Biochemist: The target is a PABS domain-containing protein from Actinomycetes: MARKRNTSPDITNANPVAGTYEGDYSLIELQPDFYTTDGWLISVNGVPSSHIVLGEPRALVFEYMRWIATGTRAFTDEFLDTDKLRITHLGGGACTMARYFADIYPQSRNTVVELDGELARLAREWFDIPRAPRVKIRVDDARVVAEAFTPASRDIIIRDAFAGAVTPENLTTVEFFEHCHRGLAPGGLYVSNCGDHSDLRGAKSELAGMMEVFDHVAVIADPPMLKGRRYGNIILFGSDRELFDAHSPQTAAITRELLSGGVPAHYKDEEWVRRFASGAHPRRDEMVTE

The starting design is an 84-residue minibinder: DEVEEELDKLEKEFNKAWEALQKILAALMSRARKLRREAKASGSSEVEKELEAVKKEIKKVIREMIKLRKDYYESVAEILRRRR

In silico complex, binder last:
Amino acid sequence: MARKRNTSPDITNANPVAGTYEGDYSLIELQPDFYTTDGWLISVNGVPSSHIVLGEPRALVFEYMRWIATGTRAFTDEFLDTDKLRITHLGGGACTMARYFADIYPQSRNTVVELDGELARLAREWFDIPRAPRVKIRVDDARVVAEAFTPASRDIIIRDAFAGAVTPENLTTVEFFEHCHRGLAPGGLYVSNCGDHSDLRGAKSELAGMMEVFDHVAVIADPPMLKGRRYGNIILFGSDRELFDAHSPQTAAITRELLSGGVPAHYKDEEWVRRFASGAHPRRDEMVTE
Amino acid sequence: DEVEEELDKLEKEFNKAWEALQKILAALMSRARKLRREAKASGSSEVEKELEAVKKEIKKVIREMIKLRKDYYESVAEILRRRR
């Protein structure tokens, strides 16, 4: 049931104010969304980065967020205990995805790791974000948090961290994926939002690194992006649990949901992904010069 | 016609300057991330001092971006007022 603005405790505490803000590390901008009542667009360093519709935690306006949601829900509903679900978000400091998962899995505990403490503070002030433990915000560096993961302490890890249009390099290495793998409970899920250019080298390198660490991989993206015809988002999935093959009923359900979105995306199973990334070289920490 | 050409030139100059500032900010943020990790690992006061200097540079770049956009919009508004 959709909530009216200002009729629930969560909504009555929300106070978005359009403007430009000096973050601790970023230029932060909040603008109303002209096309969506109670919709708000968050831009970081001049790049549209997130979107919130007040009172509608399940409204995901950005296509790549719908792709994360579709793939993650299909896996979670099939394999994980939604009454004890622990999700860590590396990046995504406006908390759109954490707010989404907290609503569809009311017993879930979401931790958002955000480097910019001012962005974290503003997000709480602006939006109807559930309080801890449903959504906990930790102001810290995503790589440092991953290095410190207690073994088997979360069920899902979602990387949605960008510096501008580019993922920080130390979040794309085999060593980073190893830290995530250690932090996941057996059969848990790793998910990342990968932004890439037309040559696809970044996505293929990340998949190569993931395939060294996780037994199984899959991808969601739109077909022109996977053919290298434009910049876009590619959602990468990794797990030690088998992911859905191309002919499974779960893949059919994923496909139907993806086709109903604004941009029809495709789920690509492990067989396709291994061919797509064939010959790619993973990135390692020793190659990161920053 | 002349107004459109002037606006196009102004926009192109703005986009170039803006993109340059975005690149500088990304590089400073990358350096700040590295220094933050080194400071936590070592507790070095020299590293913490360098981190604070980089944070100050980040703030300066952010303020420059705000000013650049404000100046751009004011220039656009002035050109459009002269059209009348």
């Amino acid at each position: 049931m959709a909530r009216k603005r200002n009729t629930s405790p969560d909504i009555t505490n929300a106070n978005p104010v359009a403007g430009t803000y000096e973050g601790d590390y970023s230029l932060i901008e909040l603008q109303p969304d002209f096309y969506t009542t109670d919709g708000w667009l968050i831009s970081v360093n001049g790049v549209p980065s997130s979107h919130i519709v007040l009172g509608e935690p399940r409204a995901l306006v950005f296509e790549y967020m719908r792709w994360i949601a579709t793939g993650t829900r299909a896996f979670t509903d099939e394999f994980l205990d939604t009454d004890k679900l622990r999700i860590t978000h590396l990046g995504g400091g406006a908390c759109t995805m954490a707010r989404y998962f907290a609503d569809i899995y009311p017993q879930s505990r979401n931790t958002v790791v955000e480097l910019d403490g001012e962005l974290a503070r503003l997000a709480r002030e602006w939006f109807d974000i559930p309080r801890a433990p449903r959504v906990k915000i930790r102001v810290d560096d995503a790589r440092v948090v991953a290095e410190a993961f207690t073994p088997a302490s979360r069920d899902i890890i979602i990387r949605d961290a960008f510096a501008g249009a580019v993922t920080p390099e130390n979040l794309t290495t085999v060593e980073f994926f190893e830290h995530c793998h250690r932090g996941l409970a057996p059969g848990g899920l790793y998910v990342s939002n990968c932004g890439d250019h037309s040559d696809l080298r970044g996505a293929k390198s990340e998949l190569a690194g993931m395939m060294e660490v996780f037994d199984h991989v899959a991808v969601i993206a739109d077909p022109p992006m996977l053919k290298g015809r434009r910049y876009g988002n590619i959602i990468l999935f990794g797990s030690d649990r088998e992911l859905f093959d191309a002919h499974s009923p779960q893949t059919a359900a994923i496909t139907r949901e993806l086709l109903s979105g604004g941009v029809p995306a495709h789920y690509k199973d492990e067989e396709w992904v291994r061919r797509f990334a064939s010959g790619a070289h993973p990135r390692r920490d020793e190659m990161v010069t920053e | 016609d002349e107004v459109e050409e002037e606006l196009d030139k102004l926009e192109k100059e703005f986009n170039k300057a803006w993109e340059a500032l975005q690149k500088i900010l990304a590089a400073l943020m990358s350096r700040a991330r590295k220094l933050r990790r080194e400071a936590k690992a070592s507790g070095s006061s020299e590293v913490e001092k360098e981190l604070e200097a980089v944070k100050k540079e980040i703030k300066k770049v952010i303020r420059e971006m705000i000013k650049l956009r404000k100046d751009y919009y004011e220039s656009v508004a002035e050109i459009l007022r002269r059209r009348r």

How does it sit?

Structural biologist: Every structure and binding outcome here is computed, not measured. Two binder helices meet the target. On the first, W18 lies against target L27 and G46, while R33 and R36 form salt bridges with target D141 and D140. On the second, I62 and I66 cover target L27. Both helices touch the target's loop residue Y25. Each step compares one mutation with the incumbent, the best design so far.

Biochemist: Is the K59→R variant, on the second helix, worse at binding than the incumbent?

Structural biologist: No, they're predicted to be comparable. Lysine hydrogen-bonds to the backbone of target G23, while arginine finds no lasting partner, so that bond seems dispensable. The starting design stays.

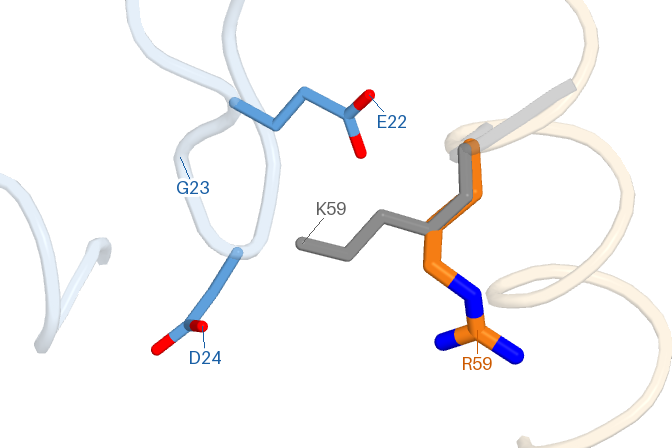
K59→R beside target E22, G23 and D24, with the old side chain gray, the new one orange and target residues blue. Each close-up shows one of several predicted models, with close polar atoms joined by dashes; the text goes by what most predictions agree on, which may be fewer bonds.

Biochemist: What verdict would you give R37→S, on the first helix?

Structural biologist: Strongly unfavourable; predicted binding drops sharply. Arginine rests on V144 in a target helix, and serine is probably too short to reach. The binder also loses R33's salt bridge to target D141 and M29's contact with target Y25.

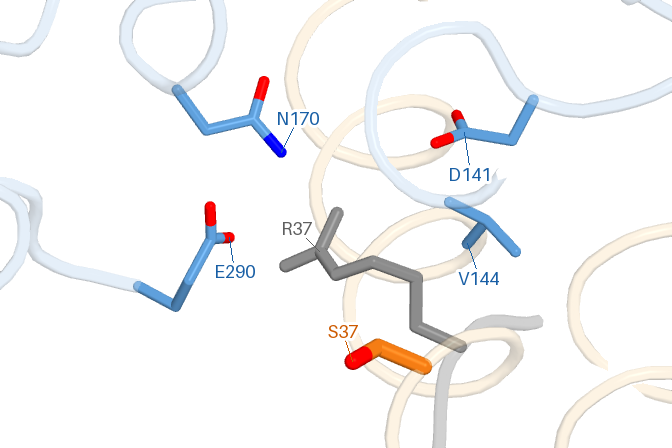
R37→S with target D141, V144, N170 and E290.

Biochemist: Would K34→A, on the same helix, hurt the binder's grip?

Structural biologist: No, modelled binding holds steady. Alanine touches target E290 as lysine does, suggesting the long, charged side chain adds little. The incumbent keeps lysine.

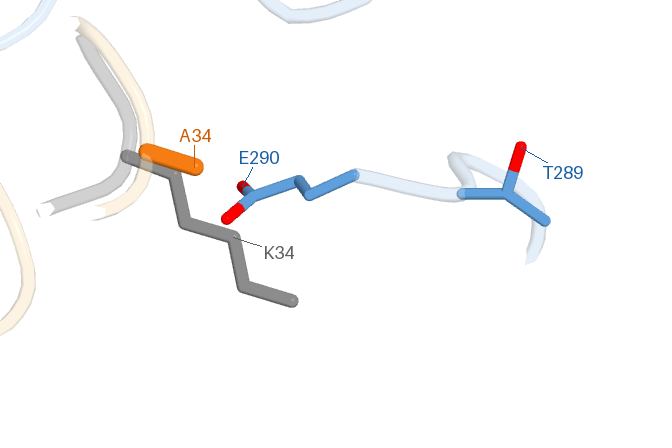
K34→A with target T289 and E290.

Biochemist: Is binding diminished in the R37→V variant?

Structural biologist: Yes, it's predicted to be diminished. Valine only grazes target V144 and N170. Like serine, it lacks arginine's reach and charge, and either could matter.

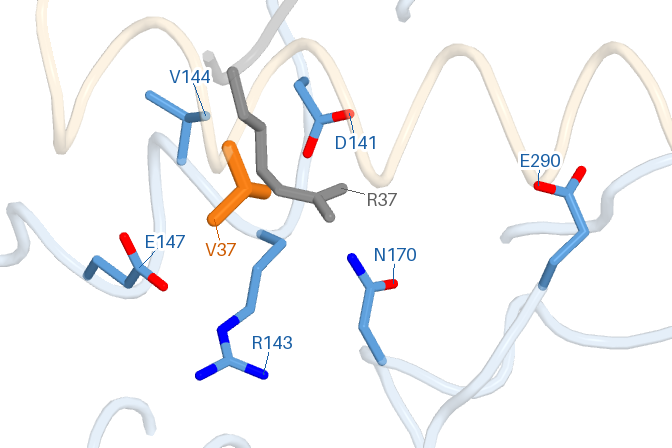
R37→V with target residues including V144, E147 and N170.

Biochemist: Is I66→L, on the second helix, likely to make the binder stickier?

Structural biologist: No, it's predicted to be less sticky. Leucine still meets target T20 and L27, but binder I62 loses touch with target E22. The different branching may disturb neighbouring packing.

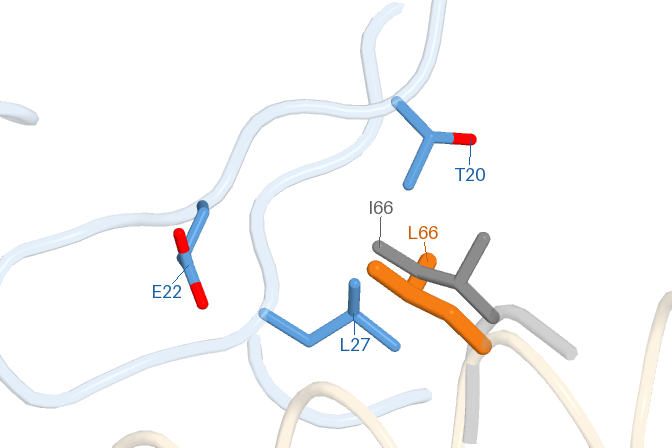
I66→L with target T20, E22 and L27.

Biochemist: Is I66→T worse at binding than the incumbent?

Structural biologist: Yes, far worse in the prediction, with no reliable pose from which to read contacts. Threonine branches like isoleucine but is smaller and polar, probably a poor cover for target L27.

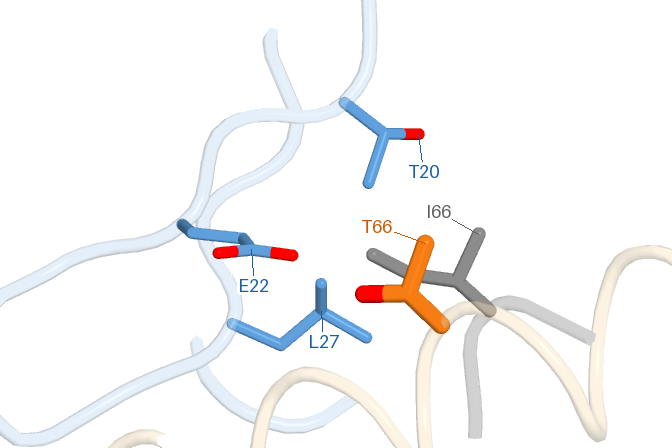
I66→T with target T20, E22 and L27.

Biochemist: What's your verdict on I66→M?

Structural biologist: Unfavourable; computed binding goes down. Methionine keeps target T20 and L27, and binder K59 gains a salt bridge to target E22, but binder M65 comes off L27. Hydrophobicity alone seems insufficient, so isoleucine's shape may count.

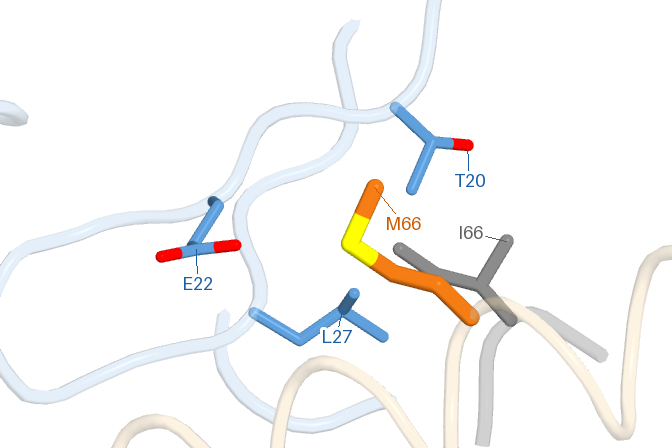
I66→M with target T20, E22 and L27.

Biochemist: Would S30→G, on the first helix, hurt the grip?

Structural biologist: No, predicted binding holds steady. Serine's hydrogen bond to target E290 disappears with nothing replacing it, so that loop contact appears to contribute little. Serine stays.

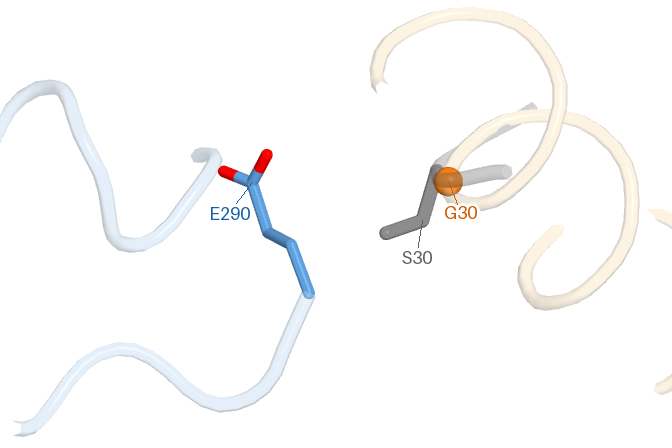
S30→G with target E290.

Biochemist: Is binding diminished by I62→L, on the second helix?

Structural biologist: Yes, modelled binding is diminished. Isoleucine touches target E22, S26 and L27; leucine keeps only the last two. Binder K59 gains a salt bridge to target E22, but K55 leaves target Y25. Leucine's shape may fit this spot poorly.

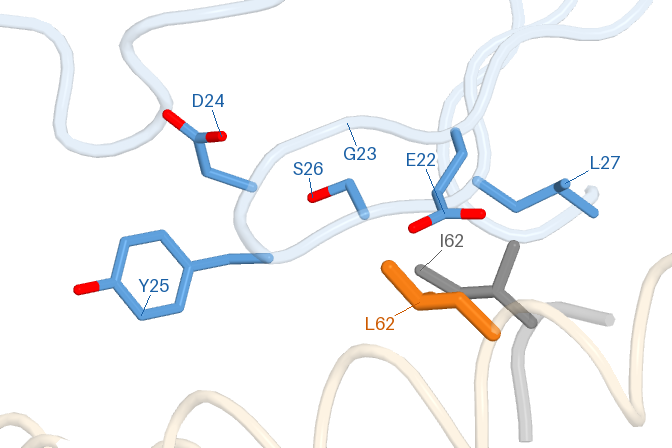
I62→L with target residues E22 through L27.

Biochemist: Is I62→D likely to make the binder stickier?

Structural biologist: No, it's predicted to be far less sticky. The binder shifts, with aspartate touching target N45 and L27 and hydrogen-bonding to L27's backbone. Binder W18 loses target L27, and I58 loses target Y25. Placing a charge against a hydrophobic residue probably costs more than the new bond returns.

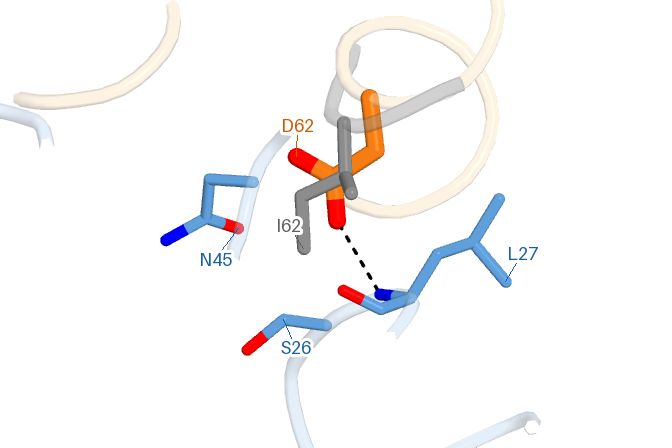
I62→D with target S26, L27 and N45, the old binder laid onto the new pose.

Biochemist: Is Q22→T, on the binder's first helix, worse than the incumbent?

Structural biologist: No, it's predicted to bind better, and becomes the incumbent. Glutamine hydrogen-bonds to the backbone of target N45, whereas threonine has no regular partner. Binder M65 takes over from L25 against that asparagine, and K59 bonds to the backbone of target E22. The gain may be indirect, from neighbours resettling.

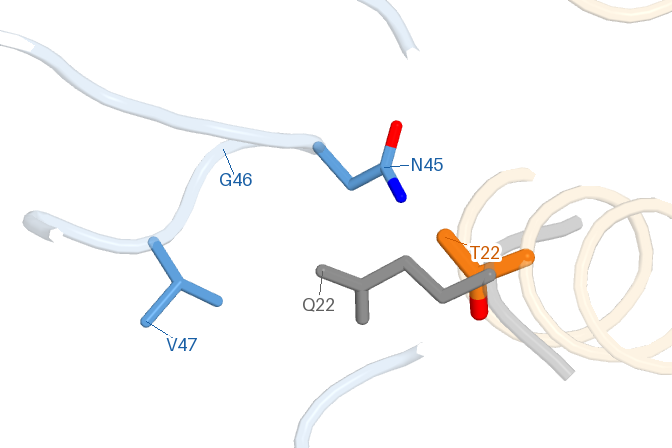
Q22→T with target N45, G46 and V47.

Biochemist: What verdict would you give R31→K, also on the first helix?

Structural biologist: Neutral; predicted binding is flat. Neither side chain engages the target consistently, and the charge is unchanged. The incumbent keeps arginine.

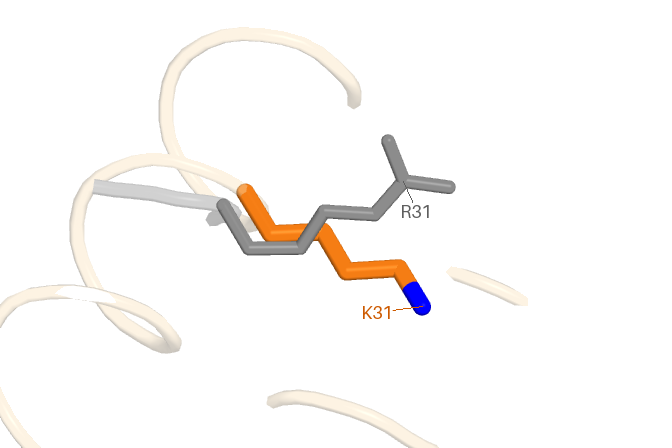
R31→K, with no target residue close enough to be drawn.

Biochemist: Would A32→V, next door, hurt the grip?

Structural biologist: No, binding is expected to hold steady. Valine sits against target Y25, which alanine only brushes, but binder M29 loses target A163 and K59 loses its bond to target E22. These changes may cancel, and alanine stays.

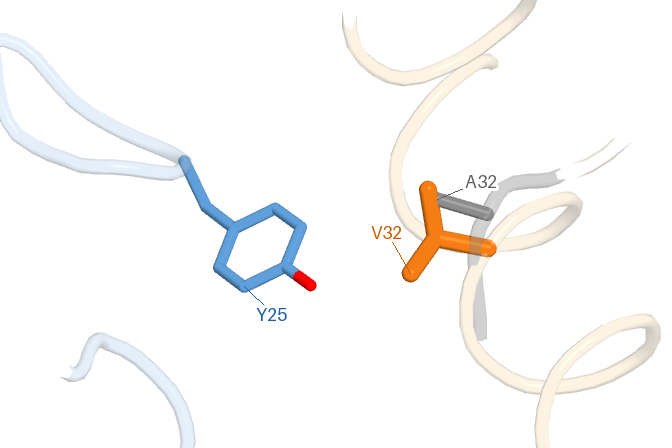
A32→V with target Y25.

Biochemist: Is binding diminished in the I66→E variant?

Structural biologist: Yes, greatly diminished in the model. The binder moves, and glutamate trades target T20 and L27 for N45 and G46, bonding to G46's backbone. Binder R33 loses target L115 and P168. As with threonine, a polar group seems ill suited to covering L27.

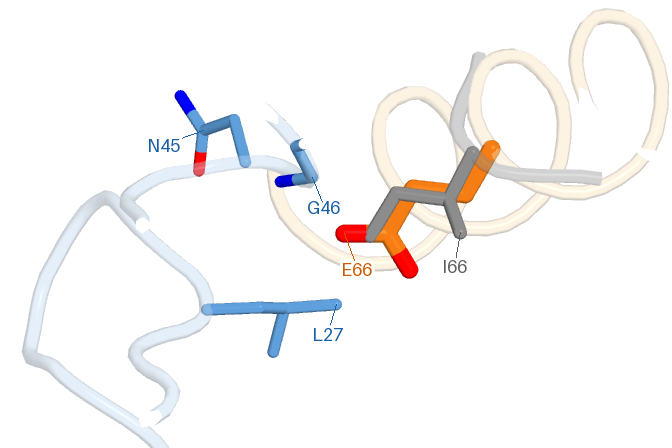
I66→E with target L27, N45 and G46, the old binder laid onto the new pose.

Biochemist: Is T22→E likely to make the binder stickier?

Structural biologist: Yes, it's predicted to be stickier, and is the new incumbent. Where threonine has no partner, glutamate just skims target V166, too little to explain the gain. The pose changes: binder R36 bonds to the backbone of target V139, K55 regains target Y25 and K59 forms a salt bridge with the target's own E22, though R33 leaves target L115 and P168. The benefit may come from that repositioning.

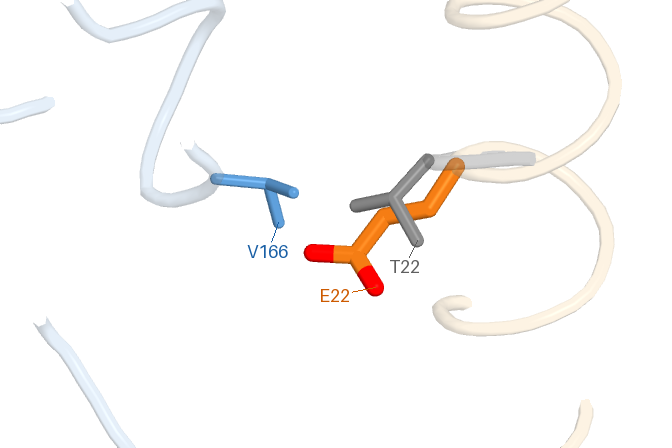
T22→E with target V166, the old binder laid onto the new pose.

Biochemist: Is I62→A worse at binding than this incumbent?

Structural biologist: No, it's better in the prediction, and is carried forward. Alanine touches target L27 and N45, just as isoleucine does in this pose. Binder W18, L25 and R33 gain contacts with target G46, N45 and P168 respectively, although salt bridges from K40 and R63 go. A small, nonpolar side chain may let the helices settle more snugly. Leucine and aspartate were tested before position 22 changed, so the comparison is imperfect.

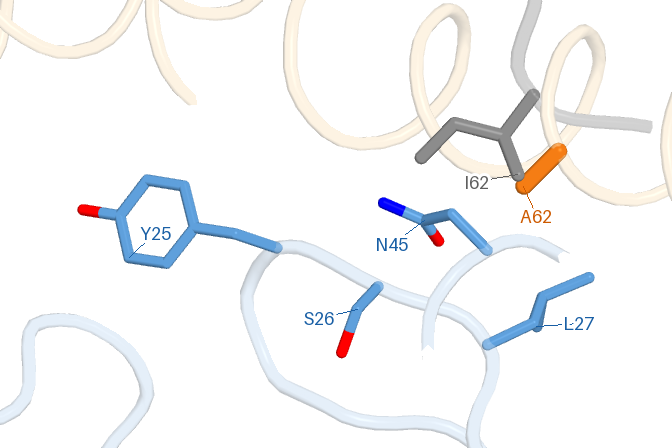
I62→A with target Y25, S26, L27 and N45.

Biochemist: What's your verdict on M29→R, on the first helix?

Structural biologist: Unfavourable; predicted binding goes down. Methionine lies against target Y25 and A163, while arginine only hydrogen-bonds to Y25's backbone. Binder A32 loses that tyrosine, and R33 swaps target D141 and P168 for E290. The new polar contacts apparently don't repay the lost packing.

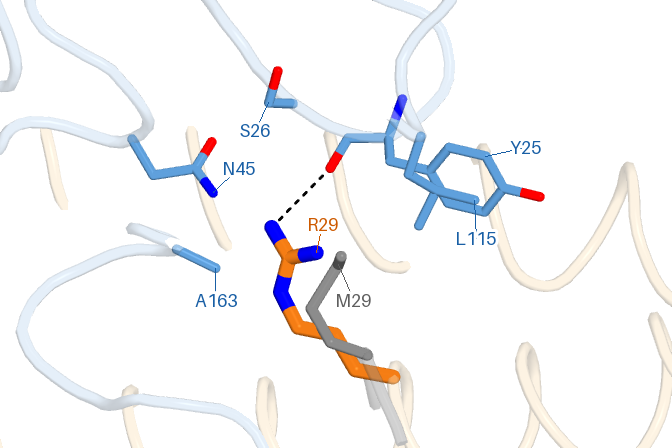
M29→R with target Y25, S26, N45, L115 and A163.

Biochemist: Which design comes out best overall?

Structural biologist: The one carrying Q22→E/I62→A, reached by way of threonine at 22. It is predicted to bind far better than the start, with a confidently modelled interface: DEVEEELDKLEKEFNKAWEALEKILAALMSRARKLRREAKASGSSEVEKELEAVKKEIKKVAREMIKLRKDYYESVAEILRRRR

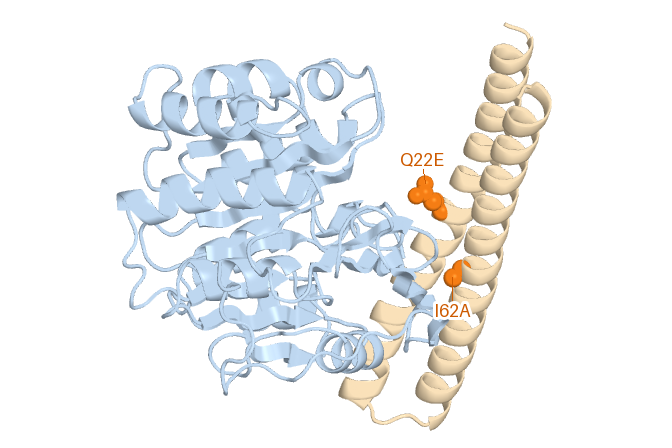
The final complex, target pale blue and binder pale orange, with side chains that differ from the start as orange spheres.

Biochemist: What does this target want from a binder?

Structural biologist: The predictions favour nonpolar cover for target Y25 and L27. That means methionine at binder position 29, isoleucine at 66 and, in the final pose, a small alanine at 62. Binder W18 and L25, never varied, rest on the target's N45–V47 stretch.

They also favour long, positive side chains facing the target's acidic residues. In the final model, binder R33, R36 and R37 pair with target D141, D140 and E147, with R37 also lying on V144; of these, only R37 was tested. At binder position 22, glutamate does best of the three residues compared, probably indirectly. Positions 30, 31, 32, 34 and 59 tolerate the substitutions tried.

The predictions argue against shortening R37, putting arginine at 29, or using leucine at 62 or either leucine or methionine at 66. Above all, they disfavour polar or acidic replacements at 62 and 66, even ones that make a new hydrogen bond.